# Minibinder design against a Parapedobacter DUF4292 protein

The target was a DUF4292 domain-containing protein from Parapedobacter, possibly a single domain of it. Its binding site was a broad, largely hydrophobic surface of strands bordered by helices and loops. Every structure and binding effect described here was predicted by computation, and none was measured.

Target sequence: MEKRVSRAERLNILSNIAQHQLHYVTFSGRAKSSIVINKDSYDVTANVRIEHSKAIWISITALMGIEVGRVLITPDSIKIINRLQSEYIQKPFEYLHNFTSDELDFSSLQHLLVGNVIGKENEEDTEVFKSDGGYLLRGDSNNLLYVAALDADYRTMQTSVDESRRGQRLRAFYSDYRKAVGYDFPHHVKISITAQNLDLRSDMNYSRVVYNEEVEMPFSVPSRYKEIQ

Starting binder sequence: GVGFFAFIFLPFLVLSASAEAEPSEEELKFLQKFIEKAKERAGDDESDEEVEKKAKKFFLAFLRAAKQLKKVIDSN

Folding the sequences together gives this model.
């Protein structure tokens, strides 16, 4: 049973959580991923590169190291290349707000990918609880219910986001924490997304993680590719 | 919210994909190109037959998943 903490205890726990979040200028990781969409599954390797607050770059490769897709996300835009069908998408970032709450933004995505709590932990309305062996954060605003479960070392074990207006749920599970450059990083990341007629799961296992080295984020669309509107 | 993350994890948004279960002629052409590329990159210890089977399995699974995701996006 979770127990609400005092106001002084809340501030102390939130401060410790903030100190234990991953702080980086750049991140580069390589993960093998099993992706399931409804009943169909396939295996890929994901190369994930993040320049903090500036860009998320993902290269998806399949068997034989063949790149099948590439994604570049910035606070301003979303660009996706589908190499299997020679197609691409280019949209302003705000395009996503047609499908979801504008309270979930580029910062939230970047935190979720590296096992940080989503940036709701500093809000005055965020509730803090002690639980068996750890801590729990809860935020409820604008039809979003956010819950983060952390262990006694302030490492994120699970993030949950429920969006009631569209009946959408996200669960992210983090495990296999190993130290890299002074911070624990979850080398096993499971993400589950449920929406009407969509059950998406991604099970990622990182083999290599590097921080604060220069990263390249090349993104060019071959001239023969078709833009999808 | 959570629909946002589904779009970003799947760079395989196939807005031009056929709604039909079986691959179109154009999709089969892309499958053959993918098979050829896989054979070019395969090591000496894998037969062309094994590489082709793996490539076909991957491409067809990807295509089915992309079509399902497209249906969800279009029904938004």
């Amino acid at each position: 049973m979770e127990k609400r903490v005092s106001r002084a205890e809340r501030l102390n726990i939130l401060s410790n959580i903030a100190q234990h979040q991953l702080h980086y200028v750049t991140f580069s990781g390589r993960a093998k991923s099993s992706i399931v969409i409804n009943k169909d599954s396939y295996d890929v390797t994901a190369n994930v590169r993040i320049e903090h607050s500036k860009a998320i770059w993902i290269s998806i490769t399949a068997l034989m190291g063949i790149e099948v897709g590439r994604v570049l996300i910035t606070p301003d835009s979303i660009k996706i290349i589908n190499r299997l069908q020679s197609e691409y998408i280019q949209k302003p970032f705000e395009y996503l707000h047609n499908f979801t709450s504008d309270e979930l933004d580029f910062s939230s995505l970047q935190h979720l990918l590296v096992g940080n709590v989503i940036g709701k932990e500093n809000e005055e309305d965020t509730e803090v609880f002690k639980s068996d062996g750890g801590y729990l954060l809860r935020g409820d605003s604008n039809n979003l219910l956010y819950v983060a479960a952390l262990d006694a070392d302030y490492r994120t074990m699970q993030t949950s986001v429920d969006e009631s207006r569209r009946g959408q749920r996200l669960r992210a599970f983090y495990s296999d924490y190993r130290k890299a450059v002074g911070y624990d990083f979850p080398h096993h990341v499971k993400i589950s997304i449920t929406a009407q007629n969509l059950d998406l799961r991604s099970d990622m296992n990182y083999s290599r993680v590097v921080y604060n080295e220069e990263v390249e984020m090349p993104f060019s669309v071959p001239s023969r590719y078709k833009e999808i509107q | 919210g959570v629909g946002f993350f589904a779009f970003i994890f799947l760079p395989f948004l196939v807005l031009s994909a056929s709604a039909e279960a079986e691959p179109s002629e154009e999709e089969l052409k892309f499958l053959q190109k993918f098979i050829e590329k896989a054979k070019e990159r395969a090591g000496d210890d894998e037969s062309d037959e094994e590489v082709e089977k793996k490539a076909k399995k991957f491409f067809l699974a990807f295509l089915r998943a992309a079509k399902q995701l497209k249906k969800v996006i279009d029904s938004n």

The 76-residue binder had a short, nonpolar first helix, a long loop and two further helices. Each design changed the parent sequence, meaning the best binder found up to that point.

## 1. P11F, S16D, L60N and V72I

In the binder's long loop, Pro11 rested on target Ile60, Gly69 and Val71, and Ser16 hydrogen-bonded to target Glu87. In the third helix, Val72 met target Asn197 and Leu198, while Leu60 had no lasting contact.

The changes were predicted to be very harmful, leaving no reliable binding pose. Aspartate may have repelled Glu87, and losing proline may have loosened the loop.

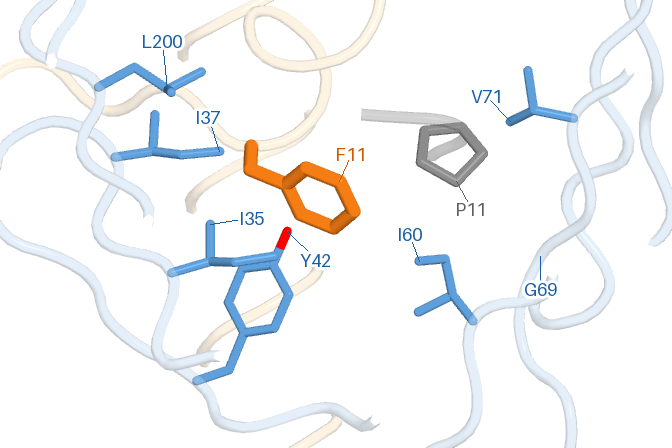
P11F laid onto the parent's pose near target Ile60, Gly69 and Val71, with the old side chain gray, the new one orange and target residues blue. Only one of the repeated predictions is pictured each time, with dashes for its possible hydrogen bonds; a bond that most other predictions lack is treated as absent in the text.

## 2. F9S, R41V and L69F

Binder Phe9 had no regular partner. Arg41, in the second helix, lay against target Met64 and Ile66 and hydrogen-bonded to the Gly65 backbone. Binder Leu69 touched target Leu198.

This design came out far behind in the prediction and could not be placed with confidence. Valine lacks arginine's reach and hydrogen-bonding side chain, which may have contributed.

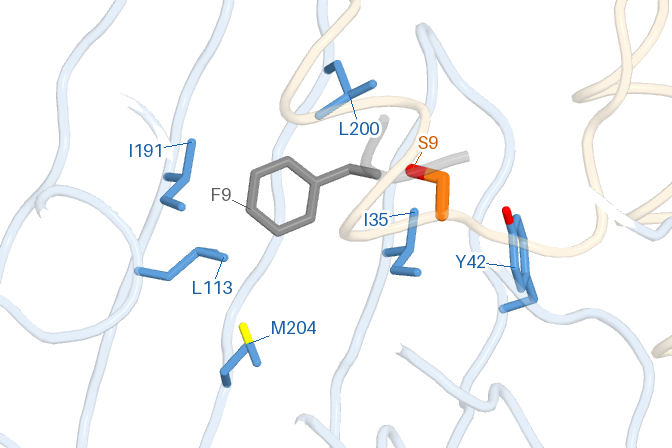
F9S overlaid on the parent's pose near target Ile35, Tyr42 and Leu200.

## 3. G3Y, F4W and P11Q

Binder Gly3 made no steady contact, Phe4 sat against target Leu96, Thr100 and Leu109, and Pro11 covered the strands around target Ile60.

The modelled interface deteriorated, and the binder shifted. Neither new aromatic residue found a steady partner, Gln11 only grazed target Ile80 and Asn82, and binder Ser16 lost its bond to target Glu87. Tryptophan may have been too bulky and glutamine too polar for these hydrophobic patches.

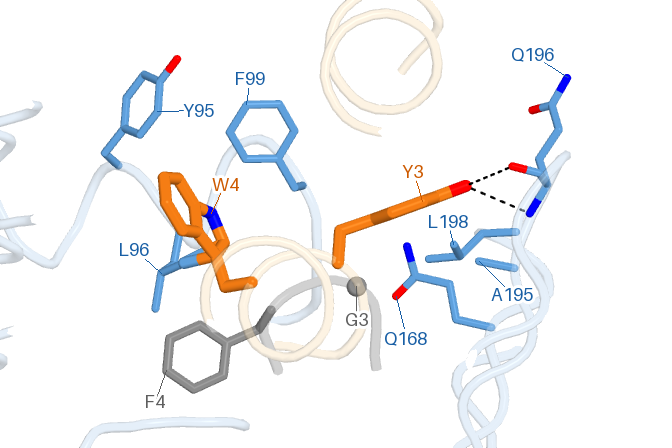
F4W and G3Y with target Tyr95, Leu96 and Phe99.

## 4. E27L, A38G, E46S and K54L

All four binder residues made only glancing contacts: Glu27 with target Gln85, Ala38 with target Leu63, Met64 and Ile66, Glu46 with Met64, and Lys54 with Leu63.

A large predicted loss followed, with no dependable pose. Such light contacts did not explain it, though glycine could have destabilized the second helix.

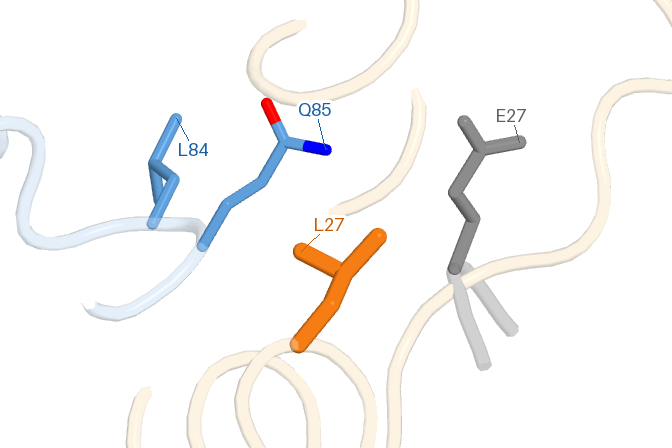
E27L superimposed on the parent's pose beside target Leu84 and Gln85.

## 5. F4M, F34R, F58L and R64Y

Binder Phe4 faced the target helices, and Phe34 contacted target Leu63, Ile66 and Leu84. Binder Phe58 nestled among target Tyr42, Val44, Ala62, Leu63 and Val68, while Arg64 formed a salt bridge with target Asp40.

The design was expected to be a much weaker binder, and its placement was uncertain. Removing the rings and the salt bridge together probably stripped away too much support.

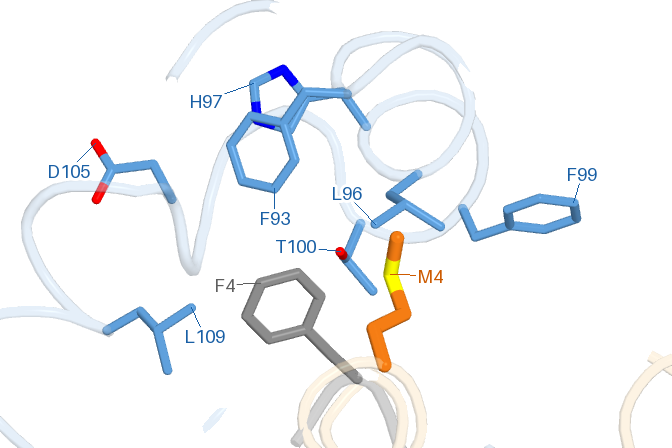
F4M near target Leu96, Thr100 and Leu109.

## 6. L10M, F58N, F59E and F62P

Binder Leu10 had no stable contact. In the third helix, Phe58 occupied the patch around target Tyr42, and Phe59 and Phe62 both leaned on target Leu84.

The modelled interface deteriorated severely, and no trustworthy pose remained. Polar side chains were likely poor partners for this nonpolar surface, and proline may have broken the helix.

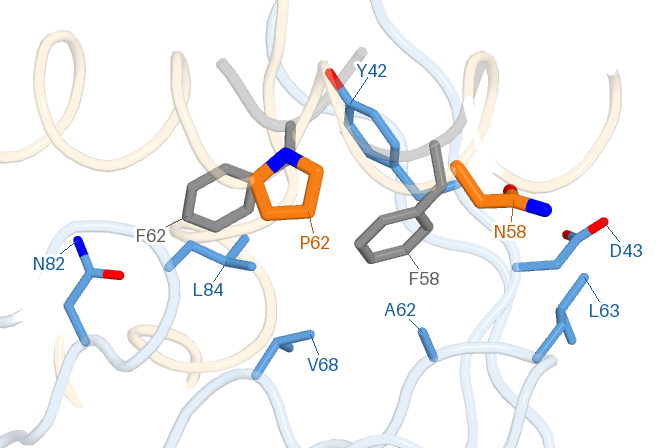
F58N and F62P with target Tyr42, Leu63 and Leu84.

## 7. I8L, F9H and V14F

Binder Ile8 and Phe9, in the first helix, lacked steady partners. Val14, in the loop, just brushed target Asn82 and Glu87.

These changes were predicted to be helpful, and the design became the parent sequence. Phe14 reached target Ile89 and Tyr95, His9 settled against target Ile35, and Leu8 lightly touched target Ile60. Binder Phe5 traded target Leu109 for Ile193. The larger side chain at 14 plausibly covered hydrophobic surface beyond valine's reach, although no change was tested alone.

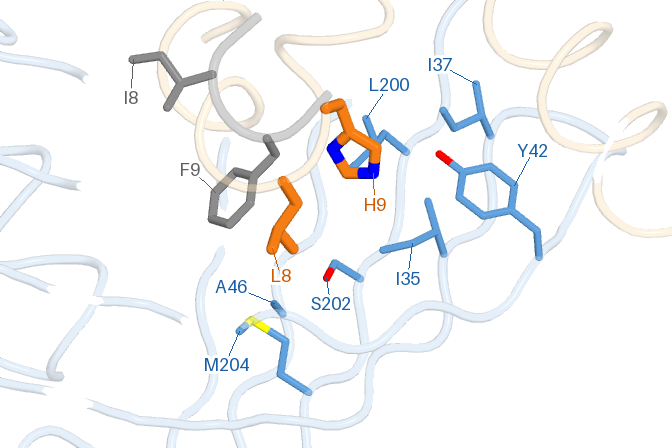
F9H and I8L with target Ile35, Tyr42 and Leu200.

## 8. G3I, F14L, R41E and R64W

Binder Gly3 skimmed target Leu96 and Thr100, and Phe14 contacted target Ile89 and Tyr95. Binder Arg41 bonded to the target's Gly65 backbone, and Arg64 paired with target Asp40.

The prediction put this design far behind, without a credible pose. Neither replacement could reproduce the arginines' polar interactions, and leucine may have covered less surface than Phe14.

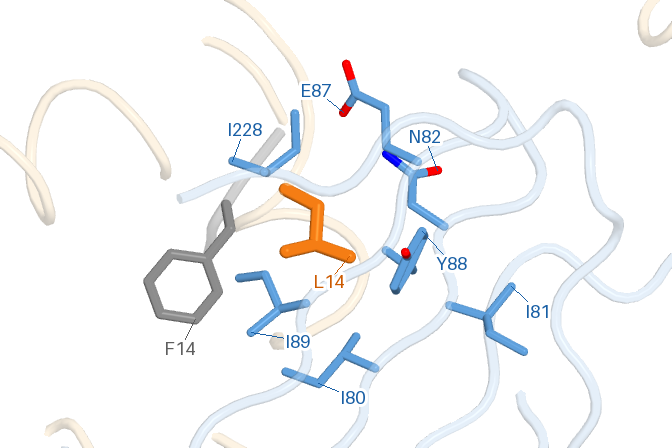
F14L near target Ile80, Glu87 and Ile89.

## 9. F14M, A17R, F58R and A65E

Binder Phe14 lay on target Ile89 and Tyr95, and Ala17 grazed target Gln85. Binder Phe58 filled the patch beside target Tyr42, while Ala65 fitted against target Ile37 and Tyr42.

The result was a heavy predicted loss, with the binder's position unresolved. Charges at 58 and 65 were probably costly to bury against nonpolar side chains.

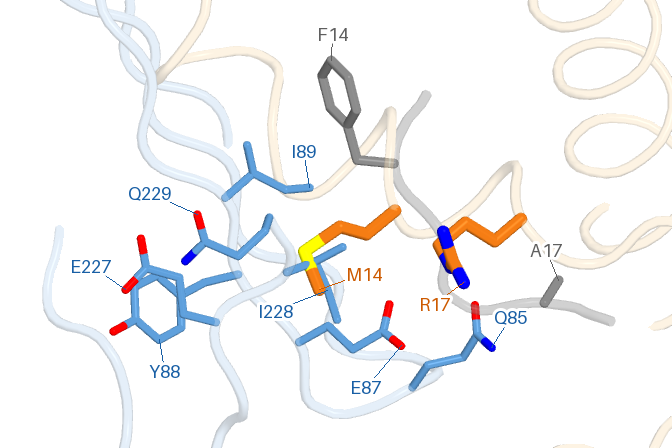
F14M and A17R laid onto the parent's pose near target Gln85, Glu87 and Ile89.

## 10. G1S, E27R and R64Y

Binder Gly1 made a backbone hydrogen bond to target Thr100, Glu27 brushed target Gln85, and Arg64 held the salt bridge to target Asp40.

This combination was predicted to be highly harmful and gave no convincing pose. Every replacement of Arg64 had accompanied a large loss, suggesting that its charge mattered, though other changes were always present.

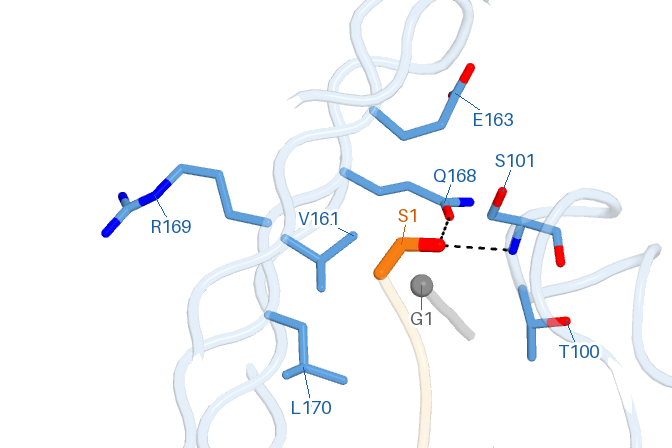
G1S with target Thr100, Ser101 and Glu163.

## 11. F7L, L10I, A38T and L69N

Binder Phe7 and Leu10 had no consistent contacts. Ala38 sat at the edge of target Leu63, Met64 and Ile66, and Leu69 rested on target Ile37 and Leu198.

A much weaker binder was expected, and no pose was well supported. Asparagine likely suited Leu69's hydrophobic partners poorly, and threonine may have strained the second helix.

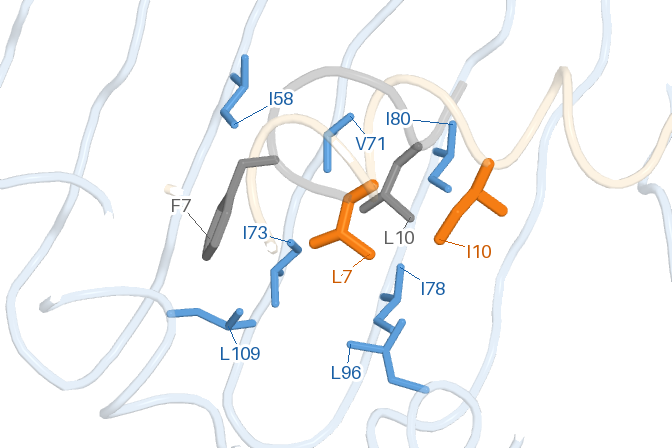
F7L and L10I overlaid on the parent's pose near target Val71, Ile73 and Ile80.

## 12. F12R, A38V and L69K

Binder Phe12 made slight contact with target Tyr42, Ala38 bordered target Leu63, Met64 and Ile66, and Leu69 lay against target Ile37 and Leu198.

The modelled interface deteriorated sharply, leaving no reliable arrangement. The new charges may have been unwelcome on this greasy surface. Like glycine and threonine, valine at 38 also favors helices less than alanine does.

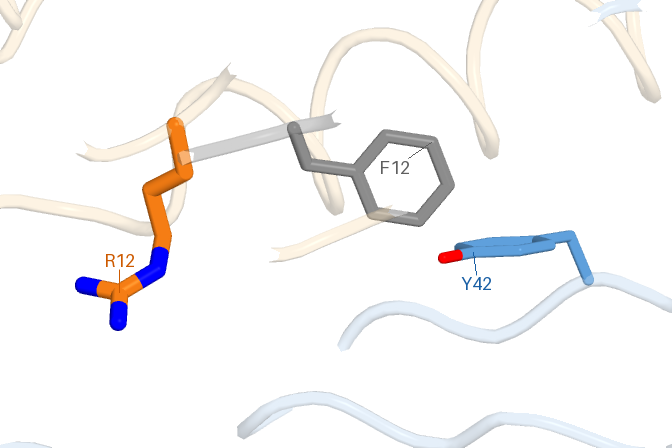
F12R superimposed on the parent's pose beside target Tyr42.

## 13. A42I, F58M and V72N

Binder Ala42 touched target Met64, Phe58 spanned the patch from target Tyr42 to Val68, and Val72 met target Asn197 and Leu198.

The design finished well behind in the prediction, with no secure placement. Methionine, like leucine earlier, kept position 58 hydrophobic, so the ring's shape may have mattered too. The accompanying changes left this uncertain.

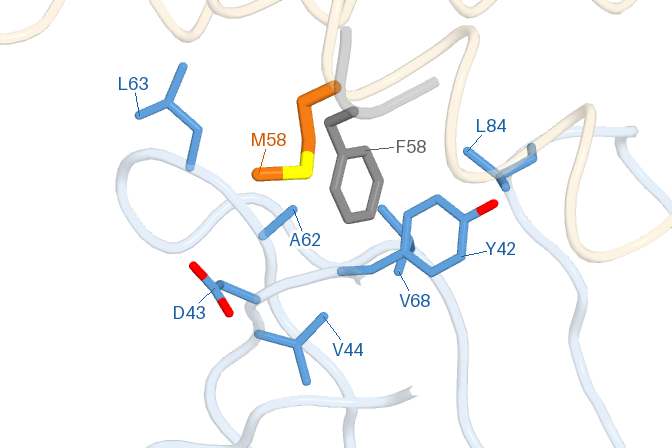
F58M among target Tyr42, Val44, Leu63 and Val68.

## 14. G3F, F4Y, F7W and F34Y

Binder Gly3 lightly touched target Leu96 and Thr100, Phe4 contacted target Leu104, Ser108 and Leu109, and Phe7 had no steady partner. Binder Phe34 lay on target Leu63, Ile66 and Leu84.

The predicted loss was large, and no dependable pose emerged. Extra bulk may have crowded the first helix, while the tyrosines brought hydroxyl groups to nonpolar surfaces.

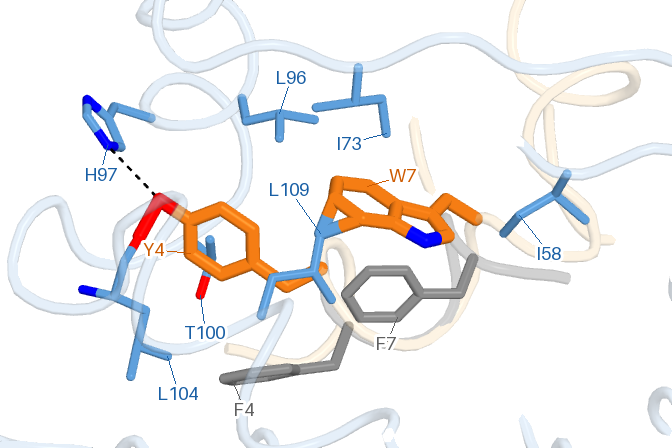
F4Y and F7W with target Ile73, Leu96 and Leu109.

## 15. F4I, L10N, F30A and N76Q

Binder Phe4 sat against target Leu104, Ser108 and Leu109, and Phe30 against target Gln85. Binder Leu10 and Asn76 lacked lasting contacts.

The modelled interface improved, and this design became the parent sequence. Ile4 contacted target Leu96, Thr100 and Leu109, and Asn10 hydrogen-bonded to target Tyr42. Ala30 grazed target Leu84, and Gln76 brushed target Phe99, Arg166 and Gln168.

Elsewhere, binder Gly1 gained a backbone hydrogen bond to target Glu163, and Val2 reached target Arg169 and Leu170. Binder Phe5 left target Ile193, and Ser16 lost a backbone bond to target Glu87. Compact isoleucine and the new polar contact may have seated the binder's first segment better, but their effects were not separated.

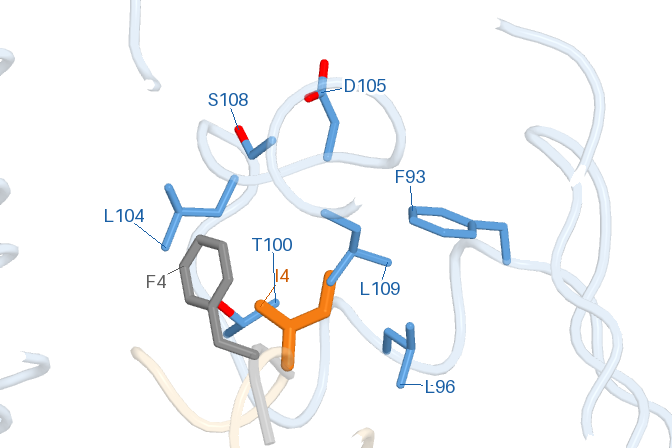
F4I with target Leu96, Thr100 and Leu109.

## 16. E26K, I73F and D74E

Binder Ile73, late in the third helix, touched target Phe99. Binder Glu26 and Asp74 had no regular partners.

The changes were predicted to be harmless but brought no clear gain, so the parent sequence stayed. Phe73 kept target Phe99 and added Leu198, Glu74 skimmed Phe99, and Ile4 gained target Leu104. Binder Lys26 came close to target Lys226, and repulsion may have offset the added packing.

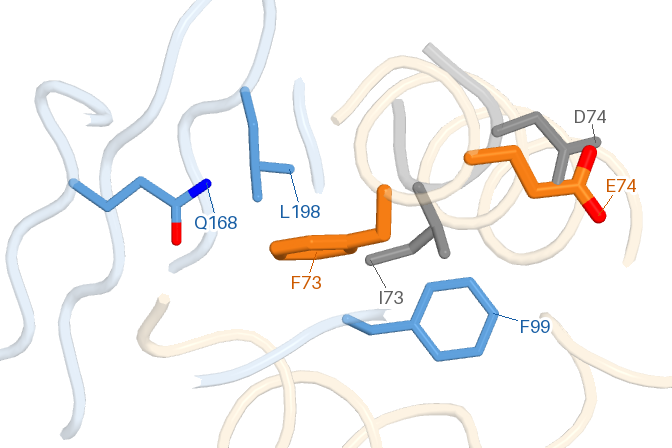
I73F and D74E with target Phe99, Gln168 and Leu198.

## 17. E20D, K56M and I73F

Binder Glu20 and Lys56 made no steady contacts, while Ile73 rested on target Phe99.

This design came out behind in the prediction. Phe73 still met Phe99, and Asp20 and Met56 found no partners. Binder Gly1 lost its bond to target Glu163, and Val2 lost its bond to target Gln168 and its contact with Arg169. That loosening may explain the loss, but its cause was unclear, since I73F had been tolerated in design 16.

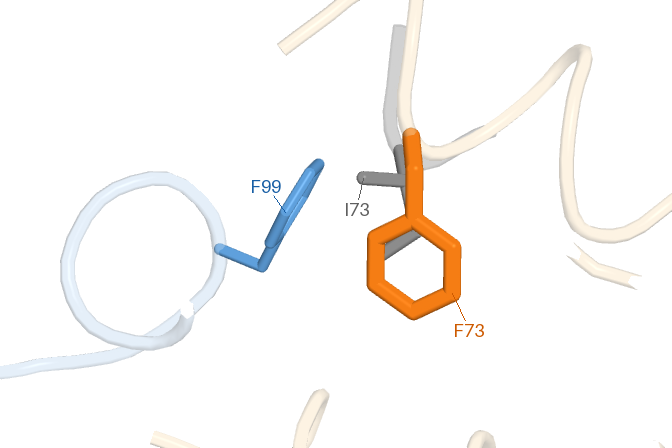
I73F beside target Phe99.

## 18. F7V, H9I and F62S

Binder Phe7 now contacted target Val71, Ile73, Ile78 and Ile80. His9 lay against target Ile191, Leu200 and Ser202, hydrogen-bonding to Ser202 and, through a backbone bond, to Tyr42. Binder Phe62 touched target Tyr42 and Leu84.

The design was expected to be a weaker binder and was not carried forward. Val7 kept only target Ile73, and Ser62 only Tyr42. Ile9 added target Ile193 but lost the hydrogen bonds. Binder Ile4 gained neighbors, while Phe12 left target Leu84 and Arg41 left target Met64. Reduced aromatic coverage and the missing bonds probably outweighed the gains.

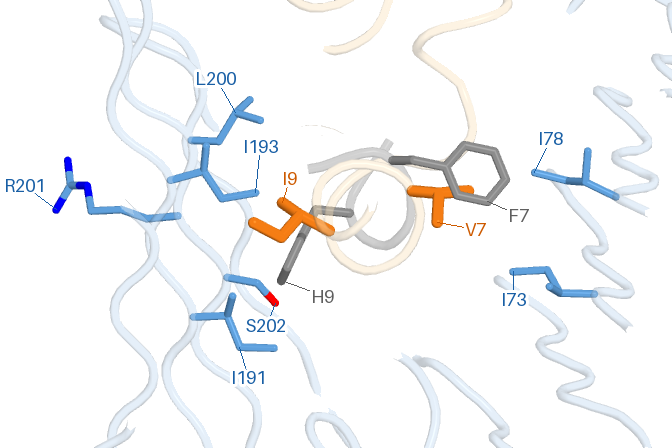
H9I and F7V with target Ile73, Ile78, Leu200 and Ser202.

## The best design

Design 15 was best overall, combining I8L, F9H and V14F with F4I, L10N, F30A and N76Q. Its interface was modelled with confidence, and it was expected to be a much stronger binder than the starting sequence.

Final binder sequence: GVGIFAFLHNPFLFLSASAEAEPSEEELKALQKFIEKAKERAGDDESDEEVEKKAKKFFLAFLRAAKQLKKVIDSQ

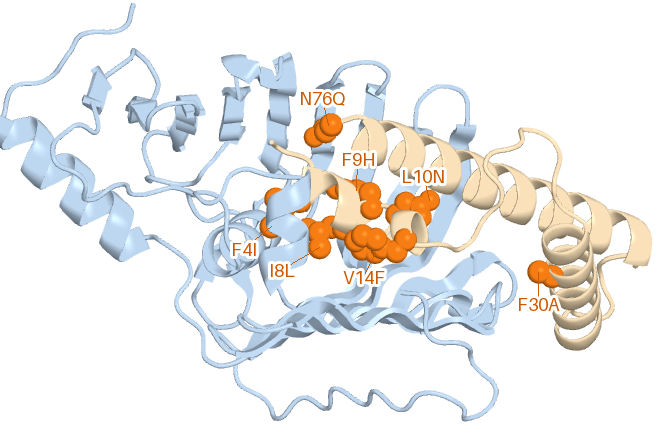
The final complex, with the target pale blue, the binder pale orange and side chains that differ from the start as orange spheres.

## What this target wants from a binder

The predictions favored close hydrophobic coverage with well-placed polar contacts, although grouped changes made each position's role an inference. In the binder's first helix, Ile4, Phe5 and Leu8 gathered around target Leu109. Binder Phe7, Pro11, Phe12 and Phe14 covered the strands around target Ile80. Position 9 suited histidine, which both packed and bonded to target Ser202, and position 10 suited asparagine, which bonded to target Tyr42.

Further along the binder, the predictions favored phenylalanine at 34, 58 and 62, alanine at 38 and 65, and nonpolar residues at 69 and 72. They also favored keeping Arg41 for the target's Gly65 backbone, Arg64 for target Asp40, and the backbone bonds of Gly1 and Val2. They disfavored extra bulk at 3 and 4, charges against hydrophobic patches, loss of the central aromatic rings, and glycine or proline within the longer helices.